Scientist: This site on the TnpV protein is a helical surface where small hydrophobic side chains lie among charged ones, many of them acidic. How does a binder cover the greasy parts without stranding the charges away from water?

The target sequence is: MKKYIGTKLVQATPAIRKNGKVYLPTDAIPRTMGVVEEGYKMVYEDGCENWLPKDEFEKSYKLADTPLNRMYIEYNELMDKYNKLVLFLGRKDAVEIAGENQVDLMEVQKVQMHDYLLTLKKRIDLMKE

The starting minibinder is: SSERRRTLERQFSEVRAQVLSFAAKHNLGKAAAIYLKGKPKSTEGLTDDLLEEVVTYLQGILEVLQKKAARNEARDEAAQ

Backbone model:
Amino acid sequence: MKKYIGTKLVQATPAIRKNGKVYLPTDAIPRTMGVVEEGYKMVYEDGCENWLPKDEFEKSYKLADTPLNRMYIEYNELMDKYNKLVLFLGRKDAVEIAGENQVDLMEVQKVQMHDYLLTLKKRIDLMKE
Amino acid sequence: SSERRRTLERQFSEVRAQVLSFAAKHNLGKAAAIYLKGKPKSTEGLTDDLLEEVVTYLQGILEVLQKKAARNEARDEAAQ
């Protein structure tokens, strides 16, 4: 099995599922017996629809409706990658694993990522007013 | 504040000199030139915040050069 990363923009709204049917906030929900599942109704770019449970959706998608939303996503993703790079470069066997030339570039990359994080944080703070 | 600016100006001068001096002493001048490409060579026209970011960057580059020099020295010792 090989690893793949998916990147898709979707529109979504909170929606429950009960007895296999999806209900929007404005819908009347039947009073029949059954478990109510919290989640999201999703619409893909091609118009196809799907529903995901809340926990599954929130692991995979972030609100990206505003510039501030999108900057937080970028900042958090970069911070995560930065922290992973710092951990890797702290390994005693980093040079053995990646090679000396790669480690040299990764050390520079770490400085550059930190510099970008600082700038991005200032932009976020300014946008919050 | 003018005190913050004076401090940043001193830090910039000191760390930039350290980077260039260390690089020259350890034959890392070409590496340092690459790592500093596109970064300010003076404080002129920089806001205090941008100057602080540049100082932080230069401090990081000094560490990169120090680590590279240490690896070179360890390799040279192992080759004897």

Colleague: It mainly uses its third helix. Binder Tyr57, Ile61 and Val64 cover the patch around target Val108 and Val111, while binder Lys67, Lys68, Arg71 and Arg75 meet target Glu107, Asp104 and Glu100. All structures and outcomes here are computed rather than measured, with each effect coming from a comparison of predicted interfaces.

Scientist: What happens with glycine in place of Tyr35, in the binder's second helix, and asparagine in place of Arg75, in its third?

Colleague: Predicted affinity increases greatly, and this becomes the working design. Tyr35 rests against target Val108 and Arg75 pairs with target Glu100, whereas their replacements hardly reach those partners. Binder Val64 also loses its contact with Val108. However, binder Lys68 and Arg71 both gain salt bridges to Glu100, and Arg71 settles against target Val95. That rearrangement may explain the gain, though neither mutation can be credited alone.

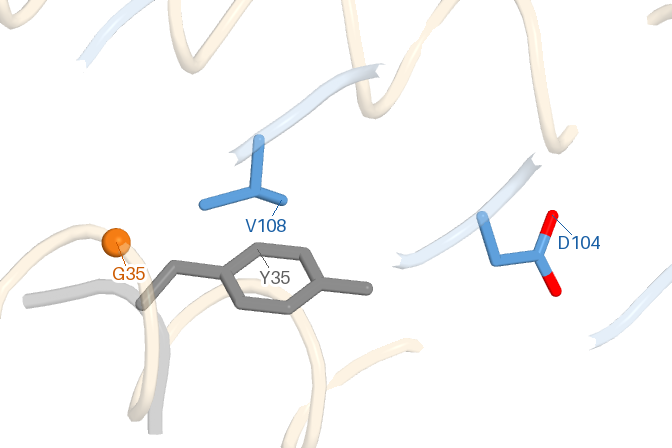
Glycine in place of Tyr35 near target Asp104 and Val108, with the old side chain gray, the new residue orange and the target's residues blue. The close-ups each come from a single predicted structure, whose polar contacts are dashed; the text counts only contacts that most of the models share.

Scientist: What about arginine in place of Lys39, in a binder loop?

Colleague: Predicted binding is essentially unchanged, so lysine stays. Either positive side chain forms a salt bridge with target Asp115.

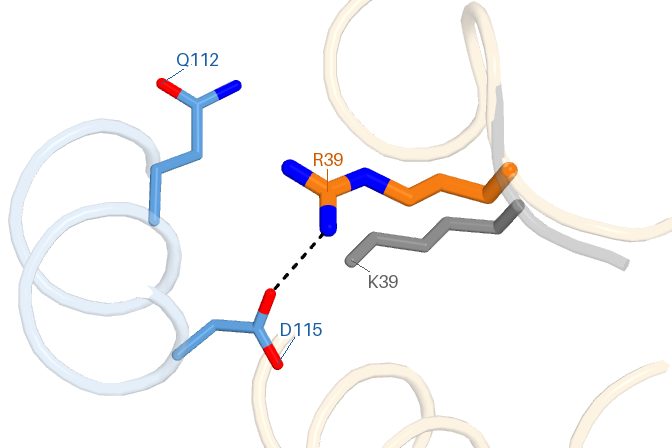
Arginine in place of Lys39, with target Gln112 and Asp115.

Scientist: And tyrosine in place of Lys39, with methionine in place of Ile61 in the third helix?

Colleague: That is a much poorer predicted binder. The salt bridge to target Asp115 becomes a hydrogen bond. Methionine reaches target Val108 as well as Val111, and binder Glu53 gains a hydrogen bond to target Thr119. Losing the charge pair may outweigh these additions, but the methionine could also be responsible.

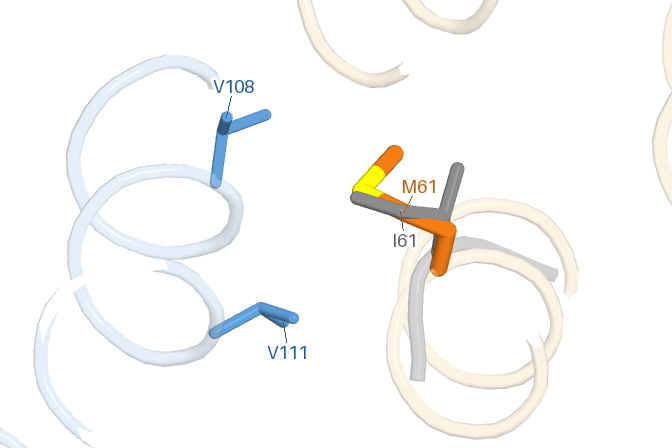
Methionine in place of Ile61, with target Val108 and Val111.

Scientist: Further along that helix, how does histidine in place of Lys67 fare?

Colleague: It comes out far behind in the prediction. Lysine's salt bridge to target Glu107 gives way to a hydrogen bond, and binder Arg71 loses its bridge to target Glu100. Histidine is shorter and mostly uncharged, so it probably suits this acidic stretch less well.

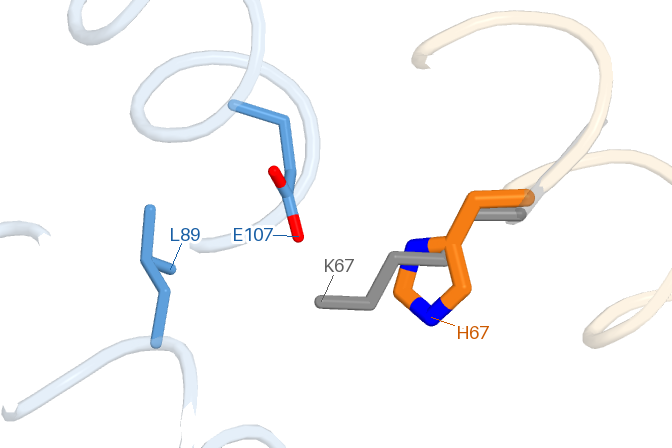
Histidine in place of Lys67, with target Leu89 and Glu107.

Scientist: What does glutamine in place of Glu53 do, early in the same helix?

Colleague: Predicted binding is stronger, and the mutation joins the working design. Glutamate pairs with target Lys122 but sits close to the like charge of target Asp115. Glutamine keeps the contact with target Leu118 and hydrogen bonds to Thr119, Lys122 and both the side chain and backbone of Asp115. The neutral amide probably relieves repulsion, and it can both donate and accept hydrogen bonds.

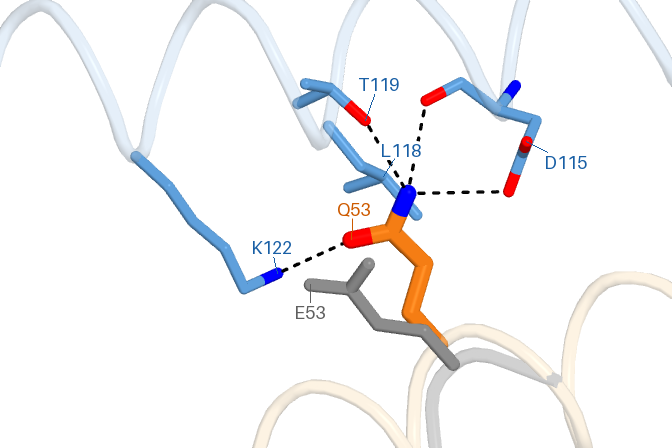
Glutamine in place of Glu53, with target Asp115, Leu118, Thr119 and Lys122.

Scientist: Then histidine in place of Gln53?

Colleague: Predicted affinity decreases. Histidine still lies against target Leu118, but glutamine's hydrogen bonds disappear, perhaps because a rigid ring cannot position its polar atoms the same way. A new salt bridge between binder Asp49 and target Lys122 does not appear to compensate.

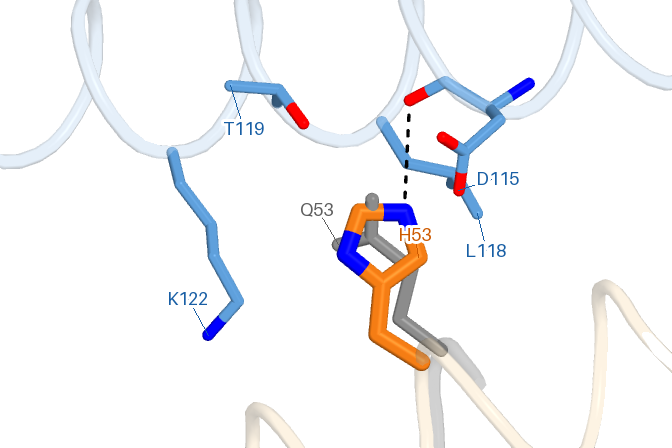
Histidine in place of Gln53, with target Asp115, Leu118, Thr119 and Lys122.

Scientist: Suppose the binder has alanine in place of both Lys39 and Lys67.

Colleague: Predicted binding is much weaker. Neither alanine keeps a steady hold on the target, so the salt bridges to Asp115 and Glu107 vanish, and binder Arg71 leaves target Val95. Removing Lys67 also removes a like charge near target Lys110, but that seems small compensation. This round cannot divide the cost between the two lysines.

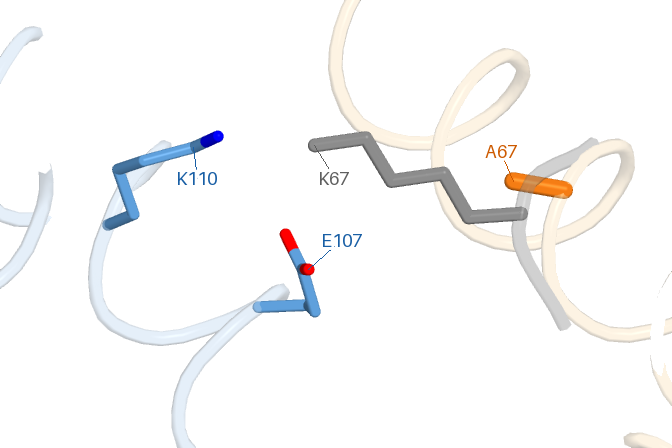
Alanine in place of Lys67, with target Glu107 and Lys110.

Scientist: How about phenylalanine in place of Tyr57, in the third helix?

Colleague: It is predicted to be harmless but no improvement, so tyrosine remains. Both rings lie across target Val111, Gln112 and Asp115, and binder Gln53 adds some packing against Asp115. The hydroxyl seems to contribute little.

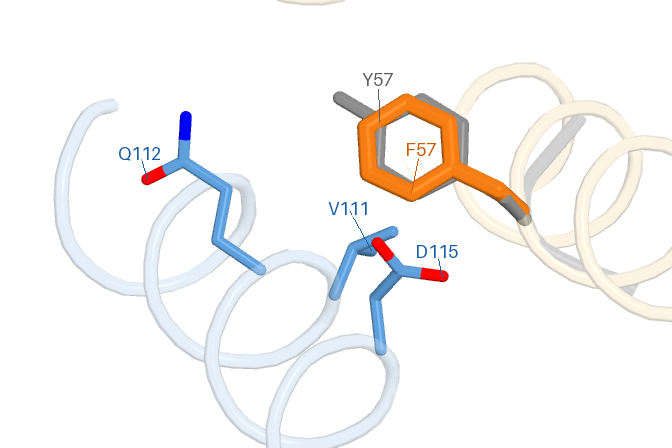
Phenylalanine in place of Tyr57, with target Val111, Gln112 and Asp115.

Scientist: What comes of phenylalanine in place of Gln53, together with valine in place of Ile61?

Colleague: The pair comes out behind in the prediction. Phenylalanine leans on target Leu118 and Lys122 but cannot make glutamine's hydrogen bonds, while the shorter valine only grazes target Val111. Either loss could matter, even though binder Asp49 gains a salt bridge to Lys122.

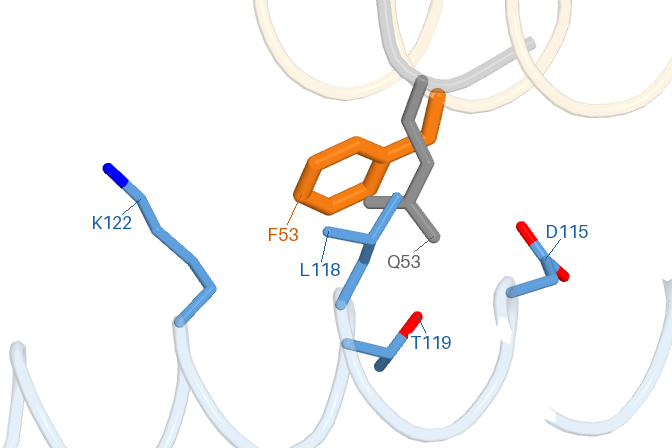
Phenylalanine in place of Gln53, with target Asp115, Leu118, Thr119 and Lys122.

Scientist: And arginine in place of Ile61, with glutamate in place of Lys67?

Colleague: Predicted affinity decreases sharply. The binder cannot be placed reliably, so its new contacts are unknown. In the earlier arrangement, these mutations would bring a charge onto hydrophobic target Val111 and an acid opposite target Glu107, both plausibly unfavorable.

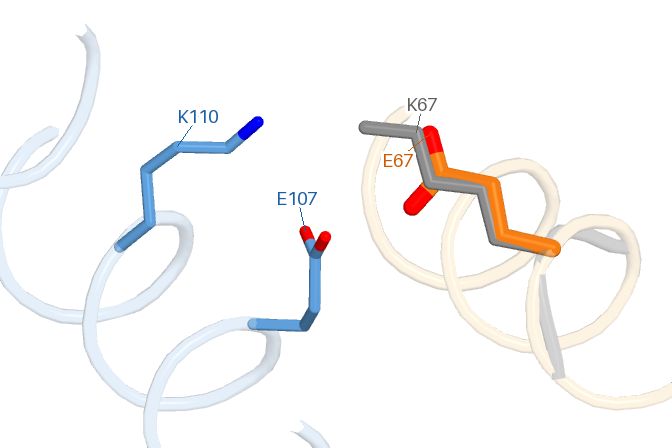
Glutamate in place of Lys67, overlaid on the earlier design's pose, with target Glu107 and Lys110.

Scientist: What does glutamate in place of Ile61 do by itself?

Colleague: It is predicted to be very harmful, again leaving the binder's position uncertain. Isoleucine covers target Val111, and a carboxylate there would probably have to shed water against a side chain that offers it no polar partner.

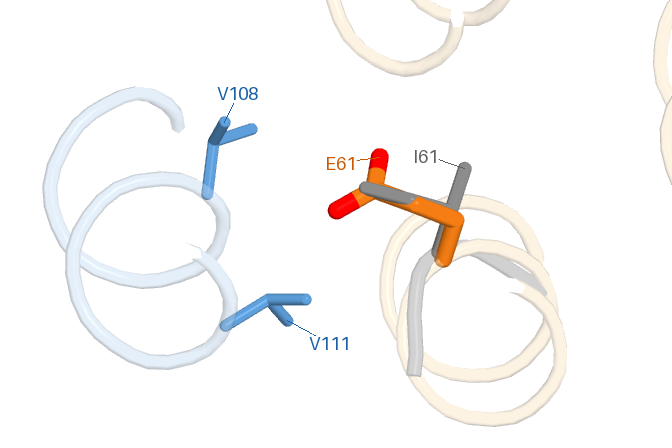
Glutamate in place of Ile61, overlaid on the earlier design's pose, with target Val108 and Val111.

Scientist: Take threonine in place of Gln53 and phenylalanine in place of Ile61.

Colleague: This variant is a far poorer predicted binder. Threonine scarcely reaches target Asp115, Thr119 and Lys122, all hydrogen bond partners of glutamine. Phenylalanine, despite its size, only brushes target Val108 and Val111. Shape may therefore matter at binder position 61 as well as hydrophobicity, although the two effects are entangled.

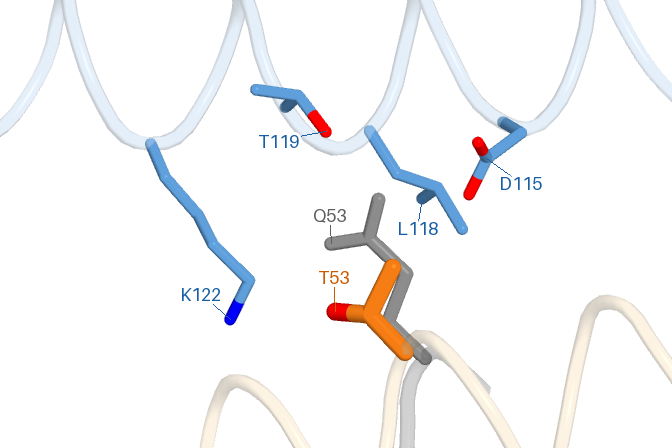
Threonine in place of Gln53, with target Asp115, Leu118, Thr119 and Lys122.

Scientist: With Gln53 now in the working design, how does arginine in place of Lys39 compare?

Colleague: The two come out about level in the prediction again. Arginine preserves the salt bridge to target Asp115, suggesting that charge matters more here than the group carrying it. Lysine is retained.

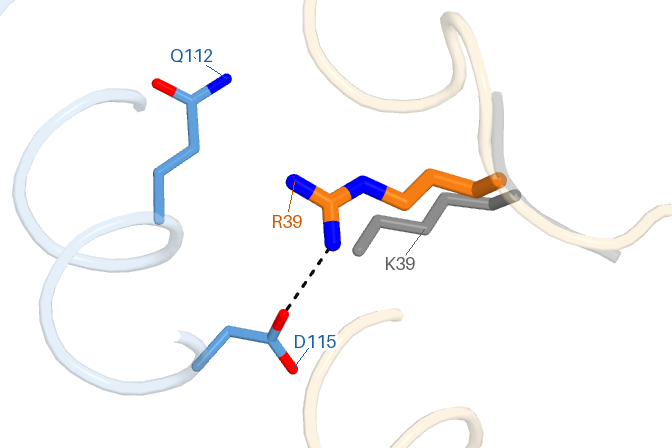
Arginine in place of Lys39, beside target Gln112 and Asp115.

Scientist: What about valine in place of Gly60 and tryptophan in place of Arg71, both in the third helix?

Colleague: Predicted binding is far weaker, with no dependable picture of the complex. Arg71 lies against target Val95 and bridges to Glu100 and Asp104, and tryptophan has no charge to replace those pairings. Valine adds bulk where glycine just skims target Val111. Either mutation, or both, could be the cause.

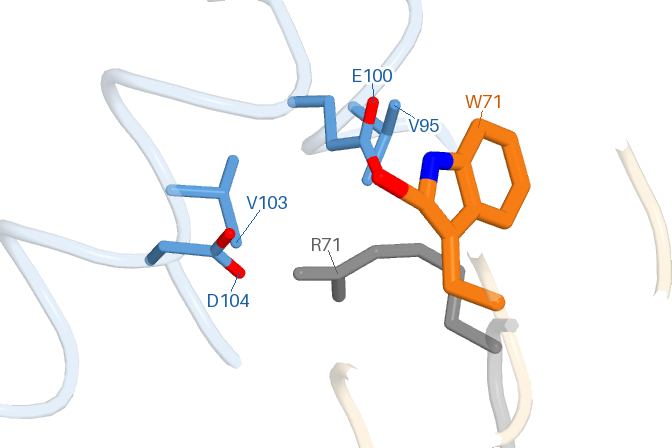
Tryptophan in place of Arg71, with target Val95, Glu100, Val103 and Asp104.

Scientist: And aspartate in place of Gly60 alone?

Colleague: Predicted affinity hardly moves, and glycine stays. Aspartate makes fuller contact with target Val111 without evident benefit. An acid is thus tolerated here, unlike at neighboring position 61, possibly because its charge can remain exposed to water.

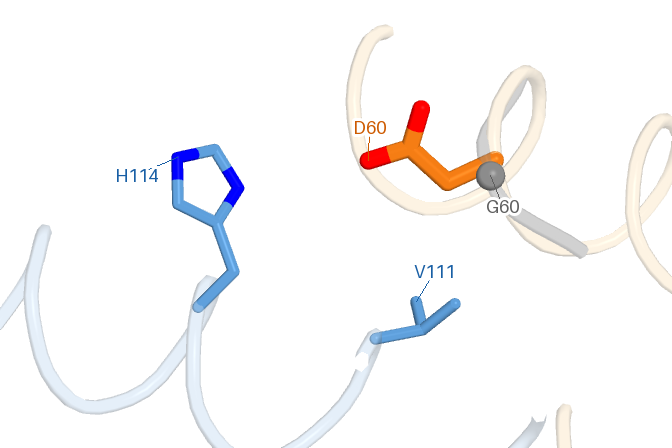
Aspartate in place of Gly60, with target Val111 and His114.

Scientist: How does tryptophan in place of Gln53 turn out?

Colleague: It falls far behind in the prediction. The ring rests on target Thr119 and Lys122, but glutamine's hydrogen bonds and its contact with target Leu118 are gone. Bulk seems a poor substitute for those interactions, even with binder Lys67 gaining packing against target Glu107.

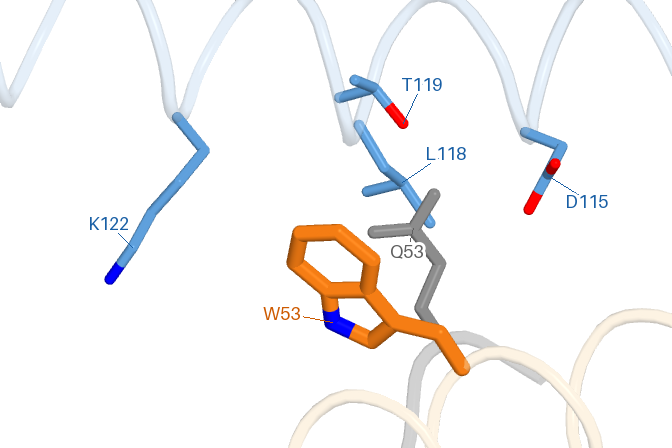
Tryptophan in place of Gln53, with target Asp115, Leu118, Thr119 and Lys122.

Scientist: What of arginine in place of Gln53, plus glutamate in place of Thr56 a turn along?

Colleague: Together they are predicted to be harmful. Arginine forms a salt bridge with target Asp115 and keeps the contacts with its backbone, Leu118 and Thr119, though the hydrogen bond to target Lys122 is lost. Binder position 56 trades a glancing contact with target His114 for one with Leu118. These contacts do not clearly explain the decline.

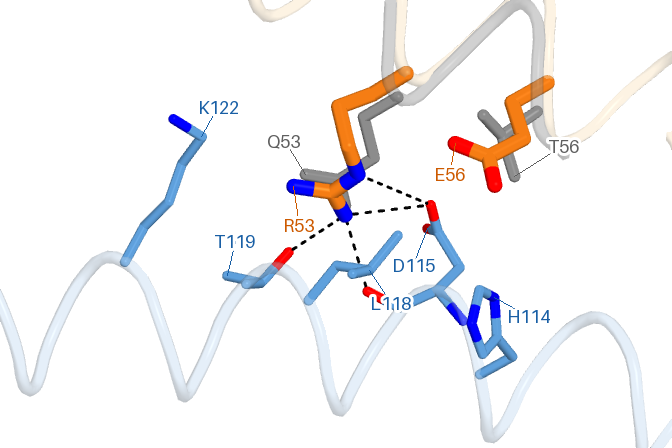
Arginine in place of Gln53 and glutamate in place of Thr56, with target His114, Asp115, Leu118, Thr119 and Lys122.

Scientist: In the binder's second helix, what does leucine in place of Ala31 do?

Colleague: It gives a better predicted binder and is carried into the working design. Alanine makes no consistent contact, whereas leucine reaches target Asp104 and Val108. The longer hydrophobic side chain probably helps by covering more of the valine patch and its edge.

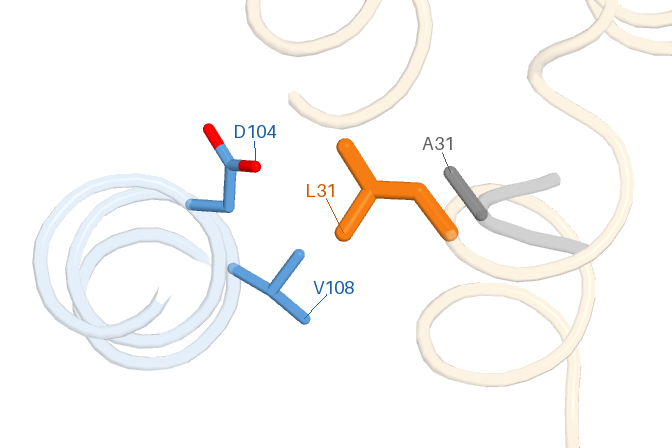
Leucine in place of Ala31, with target Asp104 and Val108.

Scientist: And alanine in place of Glu73, with arginine in place of Asn75, in the third helix?

Colleague: Predicted binding stays about the same, so neither is kept. Binder position 73 has no steady target contact either way. Asn75 hydrogen bonds to target Glu100 in the working design, while arginine hardly meets it, and binder Arg71 loses its contact with target Val95. Restoring the positive charge brings no evident advantage in this pairing.

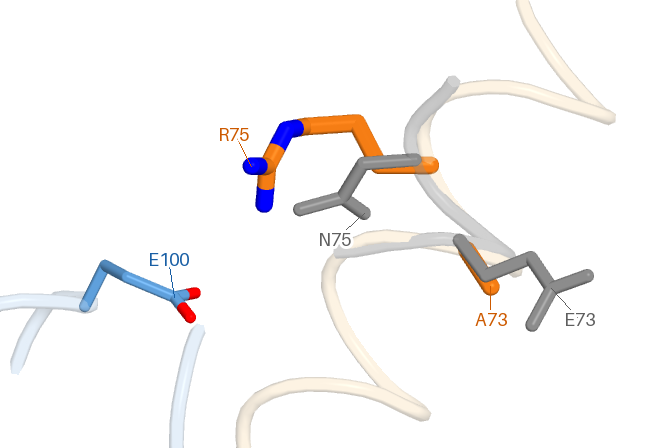
Arginine in place of Asn75 and alanine in place of Glu73, with target Glu100.

Scientist: Which design ranks highest overall?

Colleague: The one carrying Leu31, Gly35, Gln53 and Asn75. It is a far better predicted binder than the start, and its interface is modelled with confidence.

Its sequence is: SSERRRTLERQFSEVRAQVLSFAAKHNLGKLAAIGLKGKPKSTEGLTDDLLEQVVTYLQGILEVLQKKAARNEANDEAAQ

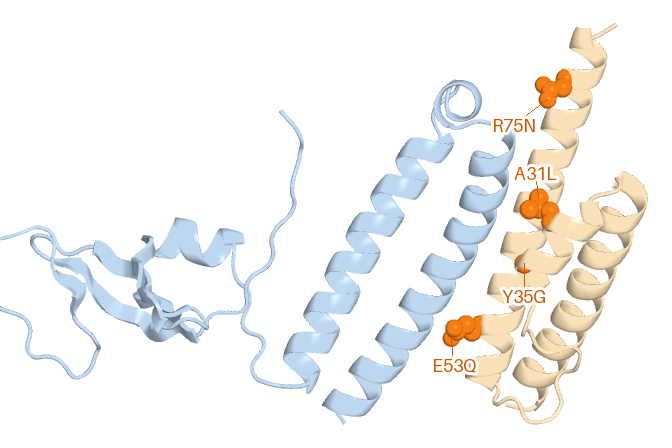
The whole final complex, with the target pale blue, the binder pale orange and the side chains that differ from the start as orange spheres.

Scientist: So what does this target want from a binder?

Colleague: The predictions favor a hydrophobic center flanked by matched polar groups. Binder Leu31, Ile61 and Val64 cover the patch formed by target Val108 and Val111, alongside a tyrosine or phenylalanine ring at position 57. On one side, binder Lys67, Lys68 and Arg71 supply long, positive side chains for target Glu107, Asp104 and Glu100. On the other, lysine or arginine at binder position 39 pairs with target Asp115, and neutral Gln53 links that acid with target Thr119 and Lys122. Glycine at binder position 35 and asparagine at 75 are favored as a pair.

The predictions argue against an acid at binder position 61, an acid or a ring at 53, and designs that give up the positive charges at 39, 67 or 71, although only the loss at 67 is seen in isolation. They favor side chains whose reach and chemistry match the target surface directly opposite.